# Nanobody mutants against a Bacillales nucleotidyltransferase

The target is a nucleotidyltransferase from Bacillales, possibly one domain of it.

Target sequence: MLLDEIEKDKDNILDIFDRYGASNVRIMGSVSKREETELSDIDFVVTLYKLPDGKSDLVRYMGLLKDLESYFKRNIDLADEEQICTMYRKALSEAYHLER

Starting nanobody, numbered sequentially along the chain: QVQLVESGGGLVQAGGSLRLSCAVSGRTFSIIGPGWFRQAPGKEREFVATIWGKLGFTLYADSVKGRFTISRDTAKNMVFLQMNSLKIEDTALYYCAVVTREISDDDDYYDYKYYWGQGTQVTVSS

Predicted complex (target, then binder):
């Protein structure tokens, strides 16, 4: 399943997040439950280091998203834990933690 | 291939409120990250707010945090911007925008493209 492939290559994957100052990487959704198909998104939730001007946050978010899409060749859903909808916070407590 | 129609702009006194709406139609299945931008005369277009992905990740420009709220109705392909405590410096032409993802042949997996509405004018008077 995709989680096993991710764990095998996790140092390279976490390096992508590190380039953008994103930490505390978690996987949610079907991938975290080992229920994904070849068409499933990968749902990532992270802690992003915040910059004061807001514009840098959007550019950083888009850059990280594009690099993950290029790496995985899949649709990526990416969110900052502080900015996700409240209704997903309980599901976040059940997320798969990707750690070195 | 994507069409956006804004509404809800107008003239309002400082401290007042307006609610902008954006109807999105056309090929909506590849759309990610609807948002709002604005452009004042003589200035560059600036980001206001976005609501991204199925998780509903929201991001706001610092200048509007706590005063503006982005929301959406995905069943109706509608995006909204509730603007409270309006200031004279909020005067601008407000654009709805969406981003589409298209398969790319180069190093990027997707090419991203923005589609823009015609804009709705918001004018805040003292």
């Amino acid at each position: 399943m995709l989680l096993d492939e991710i764990e095998k290559d996790k140092d390279n994957i976490l390096d992508i997040f590190d380039r953008y100052g994103a930490s505390n990487v978690r996987i949610m959704g079907s991938v975290s439950k080992r229920e994904e198909t070849e068409l499933s998104d990968i749902d990532f939730v992270v802690t992003l280091y915040k910059l004061p001007d807001g514009k840098s946050d959007l550019v950083r978010y888009m850059g990280l998203l594009k690099d993950l899409e290029s790496y995985f060749k899949r649709n990526i859903d990416l969110a900052d834990e502080e900015q996700i909808c409240t209704m997903y916070r309980k599901a976040l407590s059940e997320a798969y933690h990707l750690e070195r | 291939q994507v069409q956006l129609v804004e509404s809800g702009g107008g003239l309002v006194q400082a401290g007042g409120s307006l609610r902008l709406s954006c109807a999105v139609s056309g090929r909506t299945f590849s759309i990610i990250g609807p948002g709002w931008f604005r452009q004042a005369p003589g200035k560059e277009r600036e980001f206001v707010a976005t609501i991204w992905g199925k998780l509903g990740f929201t991001l706001y420009a610092d200048s509007v945090k706590g005063r503006f709220t982005i929301s959406r109705d995905t069943a109706k392909n509608m995006v909204f911007l509730q603007m409270n405590s309006l200031k004279i410096e909020d005067t601008a032409l407000y654009y709805c925008a969406v981003v589409t993802r298209e398969i790319s042949d180069d190093d990027d997996y997707y090419d991203y493209k923005y589609y823009w509405g015609q804009g709705t004018q918001v004018t805040v008077s003292s």

All structures and all changes in binding described here were computed, not measured in a laboratory.

## CDR2 at the target's strands

The first mutant changed the starting design, the first current lead, by a single CDR2 mutation, Leu55Phe. It was predicted to bind much more tightly and became the current lead. Leu55 had packed against the target's Ala79 and Tyr88. Phe55 kept both and also reached Met28, Asp43 and Ile84. The larger, nonpolar aromatic ring probably covered more of this mostly greasy patch. Elsewhere, the binder's Ile32 gained contact with Leu65, while Trp52 lost it.

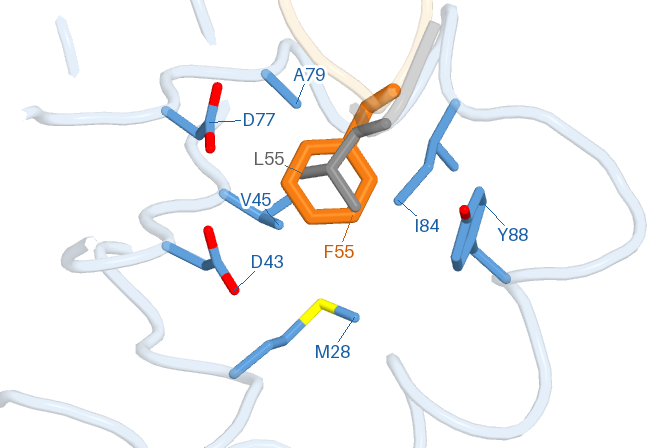
Close-up of Leu55Phe, with the old side chain in gray, the new one in orange and target residues including Met28, Asp43, Ala79, Ile84 and Tyr88 in blue. Dashes in these pictures mark polar contacts in a single prediction; only those that persist from model to model count as bonds in the text.

The next mutant paired Trp52Phe in CDR2 with Tyr109Asp in CDR3. Predicted affinity was essentially unchanged, and the current lead stayed. Phe52 still packed on the target's Leu58, Tyr61 and Met62, as the tryptophan had. At position 109, tyrosine's contact with Ser70 gave way to a slight touch on Lys73. One aromatic ring standing in for another may explain why so little changed, though the two mutations were not tested apart.

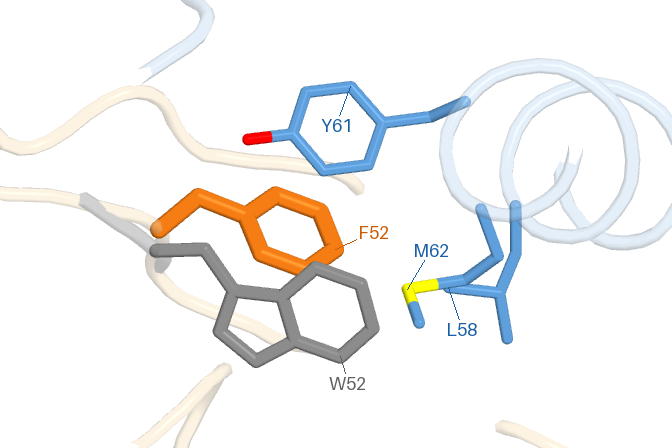
Close-up of Trp52Phe with the target's Leu58, Tyr61 and Met62.

A triple mutant followed: Ile32His in CDR1, with Phe55Ser and Phe57Ile in CDR2. The modelled interaction got far weaker, so the current lead was kept. Before the change, Ile32 packed on Leu65, Phe55 filled its patch around Ala79 and Tyr88, and Phe57 lay against Leu48, Tyr61, Ala79, Asp80 and Gln83. Afterwards the binder could no longer be placed reliably on the target. Losing nonpolar surface at 32 and 55 is a plausible cause, but the blame cannot be divided among the three.

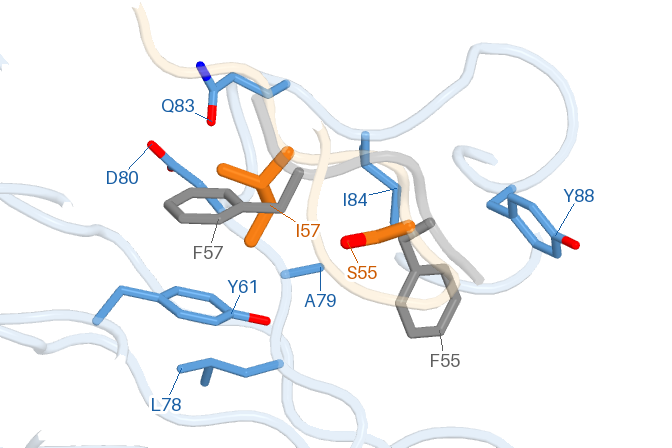
Close-up of Phe57Ile and Phe55Ser, laid onto the earlier design's pose, with target residues including Tyr61, Ala79, Asp80, Gln83 and Tyr88.

Phe55Asn then tested position 55 alone. Predicted binding was far weaker, and the current lead remained. Phe55 had touched Met28, Asp43, Ala79, Ile84 and Tyr88; with asparagine, the model gave no dependable placement. A small polar side chain is likely a poor substitute for a large nonpolar ring here.

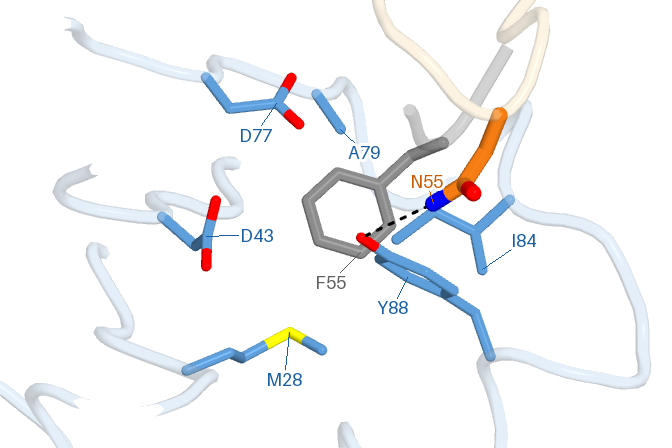
Close-up of Phe55Asn with target residues including Met28, Asp43, Ala79, Ile84 and Tyr88.

## CDR3 at the target's helix

Tyr112His changed a CDR3 residue. It was predicted to bind more weakly, so the current lead stood. Tyr112 had packed on the target's Met62 and Lys66 and hydrogen-bonded to Glu69. His112 kept all of these and added Leu65, so its own contacts do not explain the drop. Losses elsewhere may have contributed: the binder's Ile32 left Leu65, and Arg101 no longer packed on Glu69.

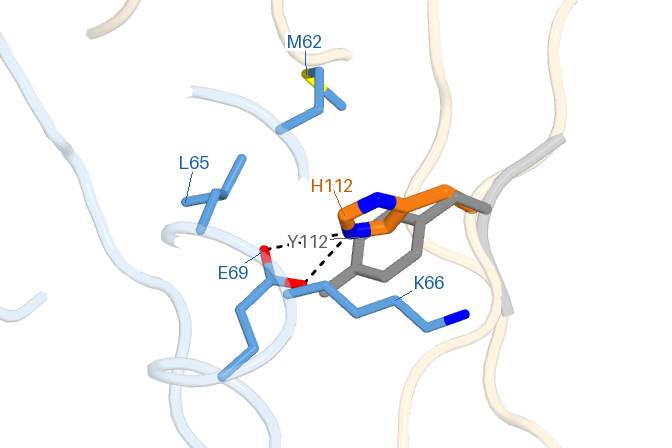
Close-up of Tyr112His with the target's Met62, Leu65, Lys66 and Glu69.

Val99Thr, also in CDR3, caused a large fall in predicted affinity and was not carried forward. Val99 had made only a slight contact with Met62, yet the threonine version had no reliable modelled complex. The two side chains are similar in size, so the added polarity may matter, but the contacts offer no real explanation.

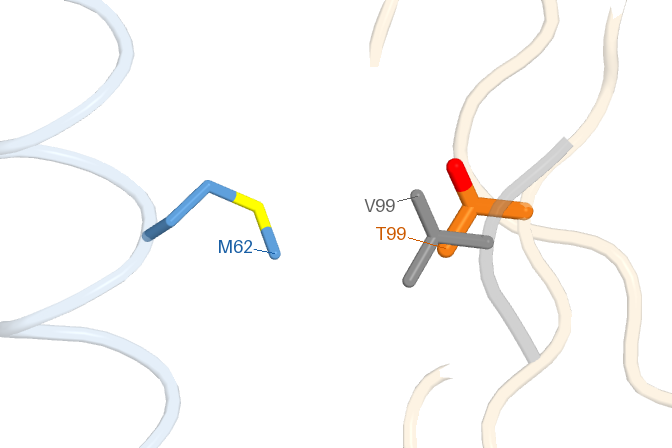
Close-up of Val99Thr with the target's Met62.

## The far side of CDR2, and CDR3 near Glu69

The next mutant joined Phe57Leu in CDR2 to Tyr110Arg in CDR3. Its predicted affinity was higher, and it became the current lead. Leu57 kept Ala79 and Asp80 and gained Leu78, but gave up phenylalanine's contacts with Leu48, Tyr61 and Gln83. Tyr110 had packed on Glu69 and hydrogen-bonded to Asn75; Arg110 did both, while adding a salt bridge with Glu69 and contact with Arg74. The new pairing of opposite charges is a likely contributor, although neither mutation was isolated.

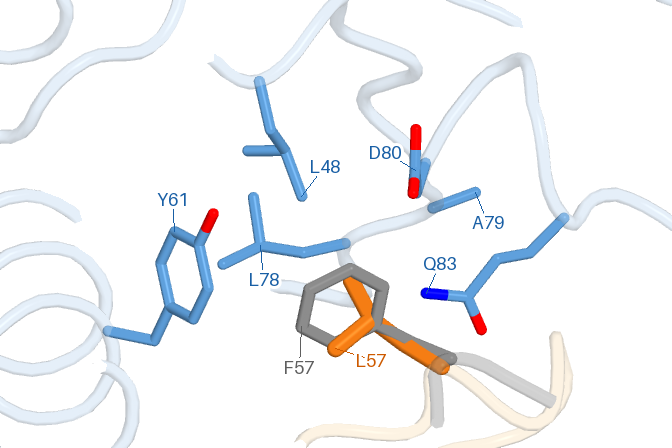
Close-up of Phe57Leu with target residues including Tyr61, Leu78, Ala79, Asp80 and Gln83.

Leu57Lys put a charge at the same CDR2 position. The modelled interaction became far weaker, and the current lead was retained. Leu57 had rested on Leu78, Ala79 and Asp80; with lysine, no trustworthy arrangement of the complex emerged. Despite the acidic Asp80 nearby, a charged side chain probably fits badly beside Leu78 and Ala79.

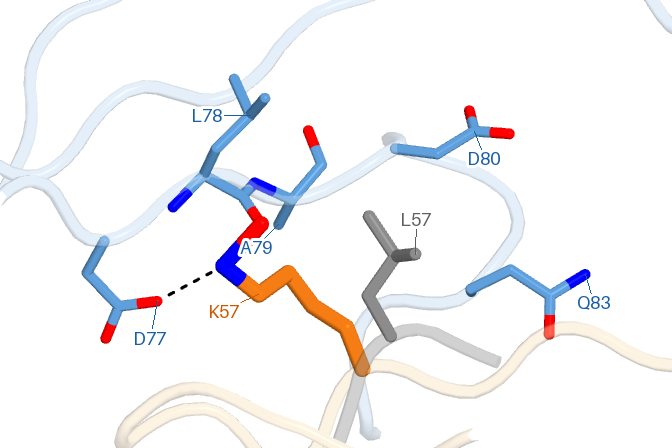
Close-up of Leu57Lys with the target's Asp77, Leu78, Ala79, Asp80 and Gln83.

Thr58Arg altered the neighboring residue. Predicted binding was stronger, making this the current lead. Thr58 had hydrogen-bonded to Gln83 through both its backbone and its side chain. Arg58 kept only the backbone bond, so the listed contacts do not account for the gain.

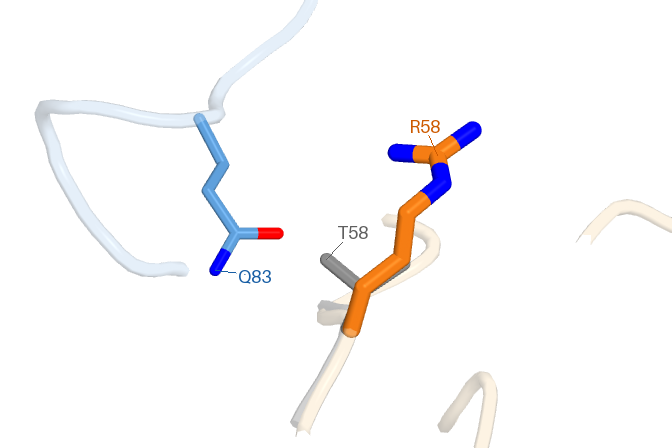
Close-up of Thr58Arg with the target's Gln83.

## Across CDR2 and CDR3

Tyr109Glu in CDR3 left predicted affinity about level, and the current lead did not change. Tyr109 had no steady target contact, whereas Glu109 formed a salt bridge with Lys73. At the same time, the binder's Arg110 lost its salt bridge with Glu69 and instead hydrogen-bonded to the backbone of Lys73. One charge pairing gained and another lost could explain the balance.

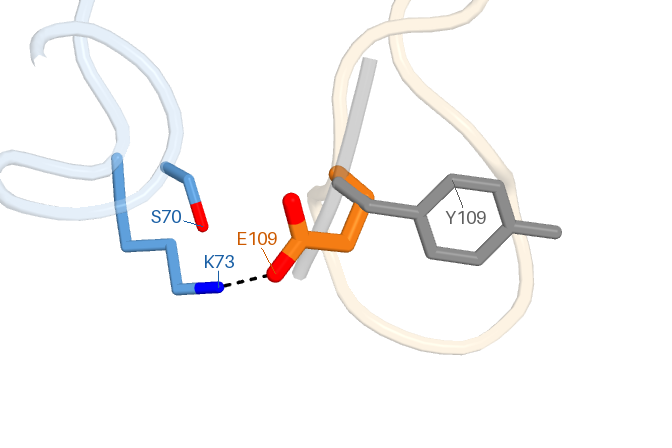
Close-up of Tyr109Glu with the target's Ser70 and Lys73.

Leu59Gln, in CDR2, was predicted to bind much more weakly and was dropped. Leu59 had packed on Asp57 and Tyr61; Gln59 only brushed Asp57, Leu58 and Gln83. A polar side chain probably suited this packing spot poorly. Ile32 gained Met62 and Leu65, but that did not compensate.

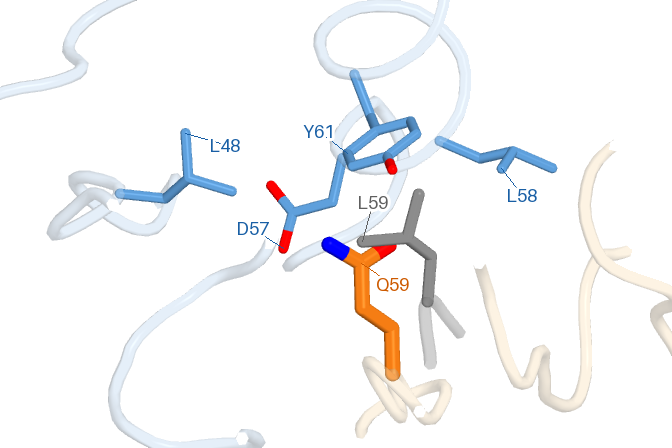
Close-up of Leu59Gln with the target's Leu48, Asp57, Leu58 and Tyr61.

Two neighboring CDR2 mutations, Phe55Leu and Gly56Leu, came next. Predicted affinity fell, and the current lead held. Leu55 stayed on Ala79 and Tyr88 but lost phenylalanine's contacts with Met28, Asp43 and Asp77. Gly56 had lightly touched Gln83, while Leu56 had no steady contact. The reduced reach at 55 is a reasonable explanation, though an effect of Leu56 cannot be excluded.

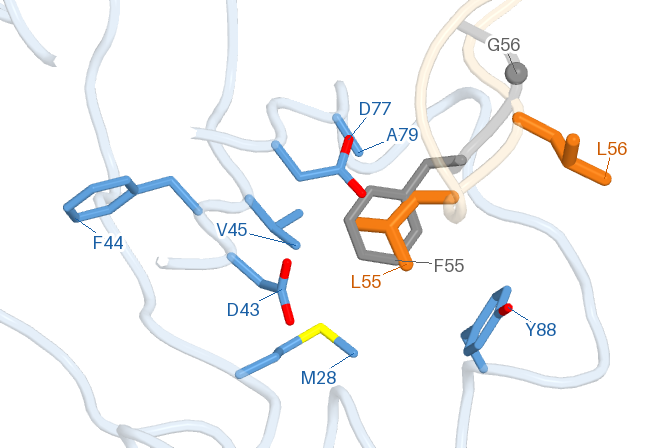
Close-up of Phe55Leu and Gly56Leu with target residues including Met28, Asp43, Asp77, Ala79 and Tyr88.

Arg101Gly and Arg110Leu together removed two positive charges from CDR3. The modelled interaction weakened greatly, so neither was kept. Both arginines had formed salt bridges with Glu69 and hydrogen bonds to Asn75. Without them, the predicted complex lost its defined placement. Losing the charge pairing probably hurt, but the pair does not show which arginine matters more.

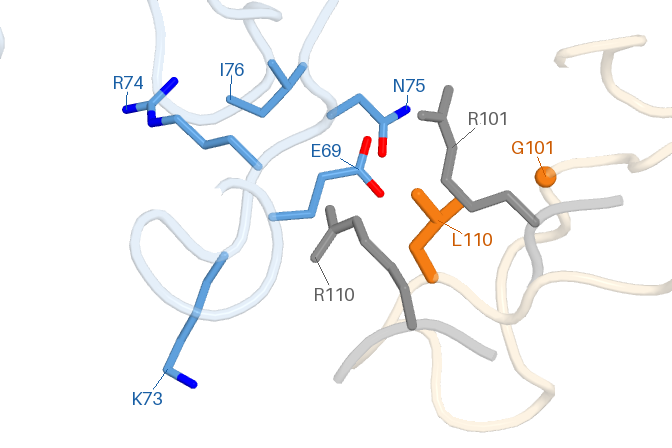
Close-up of Arg110Leu and Arg101Gly, laid onto the earlier design's pose, with the target's Glu69, Lys73, Arg74, Asn75 and Ile76.

Leu57Tyr returned an aromatic ring to position 57 in CDR2. Predicted binding was far weaker, and the current lead was unchanged. Tyr57 kept Tyr61 and Asp80 and gained Gln83, but lost Ala79. Size alone is a doubtful explanation, since the starting design carried phenylalanine here; tyrosine's added polarity may be part of it.

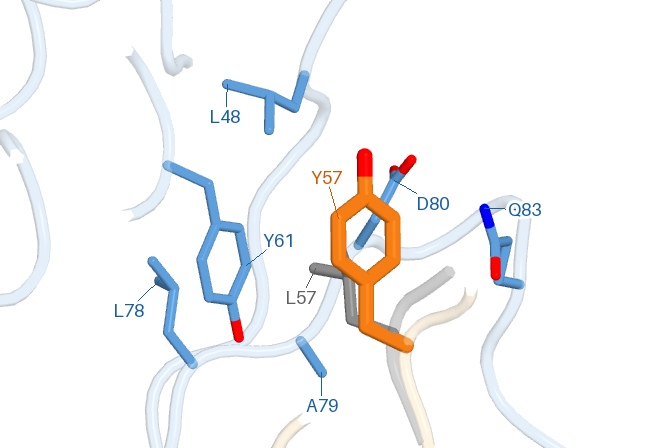
Close-up of Leu57Tyr with target residues including Tyr61, Leu78, Ala79, Asp80 and Gln83.

Tyr112Arg brought a positive charge to CDR3 position 112. It was predicted to bind far more weakly and was set aside. Arg112 exchanged tyrosine's hydrogen bond to Glu69 for a salt bridge, and its packing on Lys66 for packing on Met62. Repulsion from the positively charged Lys66 may have outweighed the new pairing. Arg101 also stopped packing on Glu69.

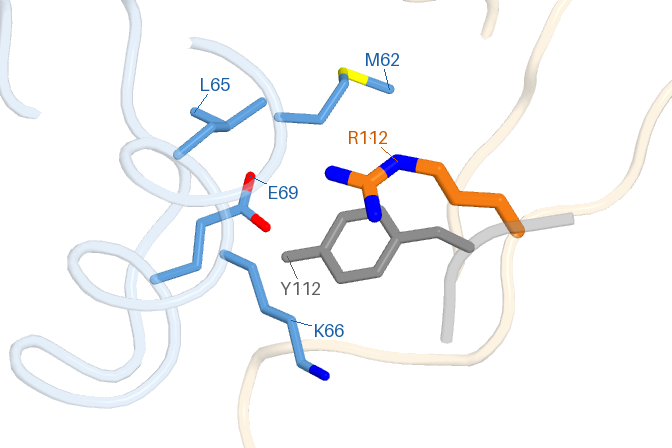
Close-up of Tyr112Arg with the target's Met62, Leu65, Lys66 and Glu69.

## Position 52, the CDR3 tip and CDR1

The next mutant combined Trp52Asn in CDR2 with Asp108Leu and Tyr109Glu in CDR3. Predicted affinity rose, and it became the current lead. Trp52 had hydrogen-bonded to Tyr61 and packed on Tyr61, Met62 and Leu65; Asn52 kept only the packing on Tyr61. Asp108 lost its backbone hydrogen bond to Lys73, and neither Leu108 nor Glu109 made steady contact. Meanwhile, the binder's Ile32 gained Met62 and Leu65, possibly because the smaller Asn52 left room. The individual contributions remain unresolved.

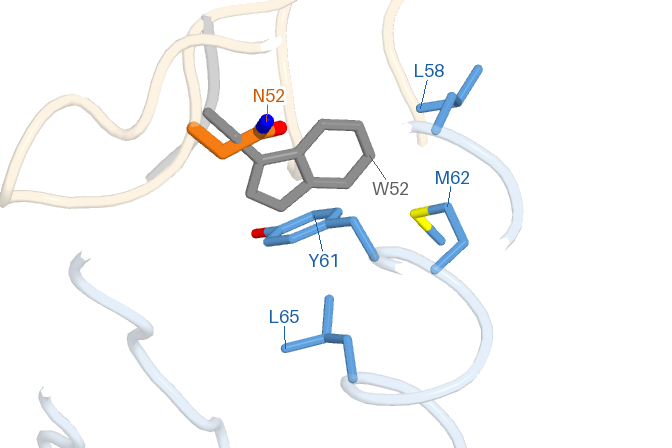
Close-up of Trp52Asn with the target's Leu58, Tyr61, Met62 and Leu65.

Ile32Tyr changed CDR1 alone. The modelled interaction became much weaker, leaving the current lead in place. Ile32 had packed on Met62 and Leu65, but the tyrosine version could not be docked with confidence. The bulkier, more polar side chain may not fit this nonpolar spot.

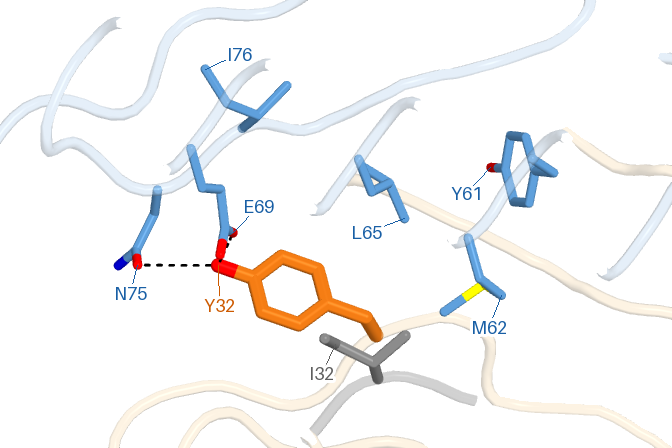
Close-up of Ile32Tyr with target residues including Tyr61, Met62, Leu65, Glu69 and Asn75.

## The assembled interface

The best design overall was the mutant carrying Trp52Asn, Asp108Leu and Tyr109Glu on top of Leu55Phe, Phe57Leu, Tyr110Arg and Thr58Arg. It was predicted to bind far more tightly than the starting nanobody.

Final nanobody sequence: QVQLVESGGGLVQAGGSLRLSCAVSGRTFSIIGPGWFRQAPGKEREFVATINGKFGLRLYADSVKGRFTISRDTAKNMVFLQMNSLKIEDTALYYCAVVTREISDDDLERDYKYYWGQGTQVTVSS

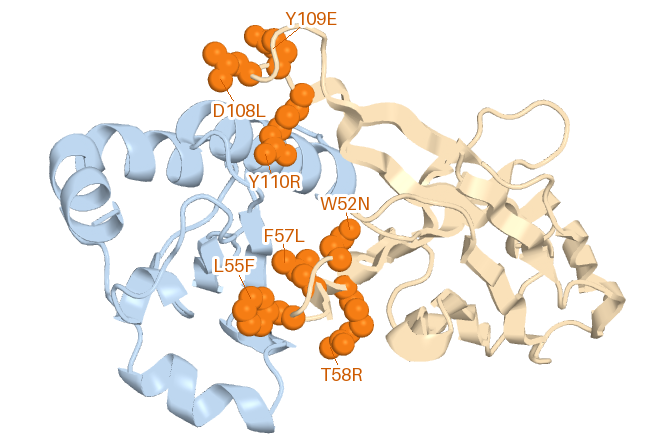
The whole final complex, with the target in pale blue, the binder in pale orange and side chains that differ from the start as orange spheres.

## What this target wants from a binder

The predictions favor a large nonpolar ring at position 55, set against Met28, Ala79 and Tyr88: asparagine failed there alone, and leucine gave weaker designs. Leucine suits position 57 beside Ala79, where lysine and tyrosine both did badly, and position 59, where glutamine did. Isoleucine is favored at 32, against Met62 and Leu65.

Near Glu69, the predictions favor arginines at 101 and 110, though their separate worth is untested, and tyrosine at 112, where histidine and arginine were both weaker. Lys54, which paired with Asp43 in the final model, was never varied. Arginine at 58 and valine at 99 are also favored, for reasons the contacts do not reveal.

Positions 52 and 109 look more forgiving, although most changes there came in combination. The main things to avoid are polar replacements at the nonpolar contacts and a positive charge at 112 beside Lys66.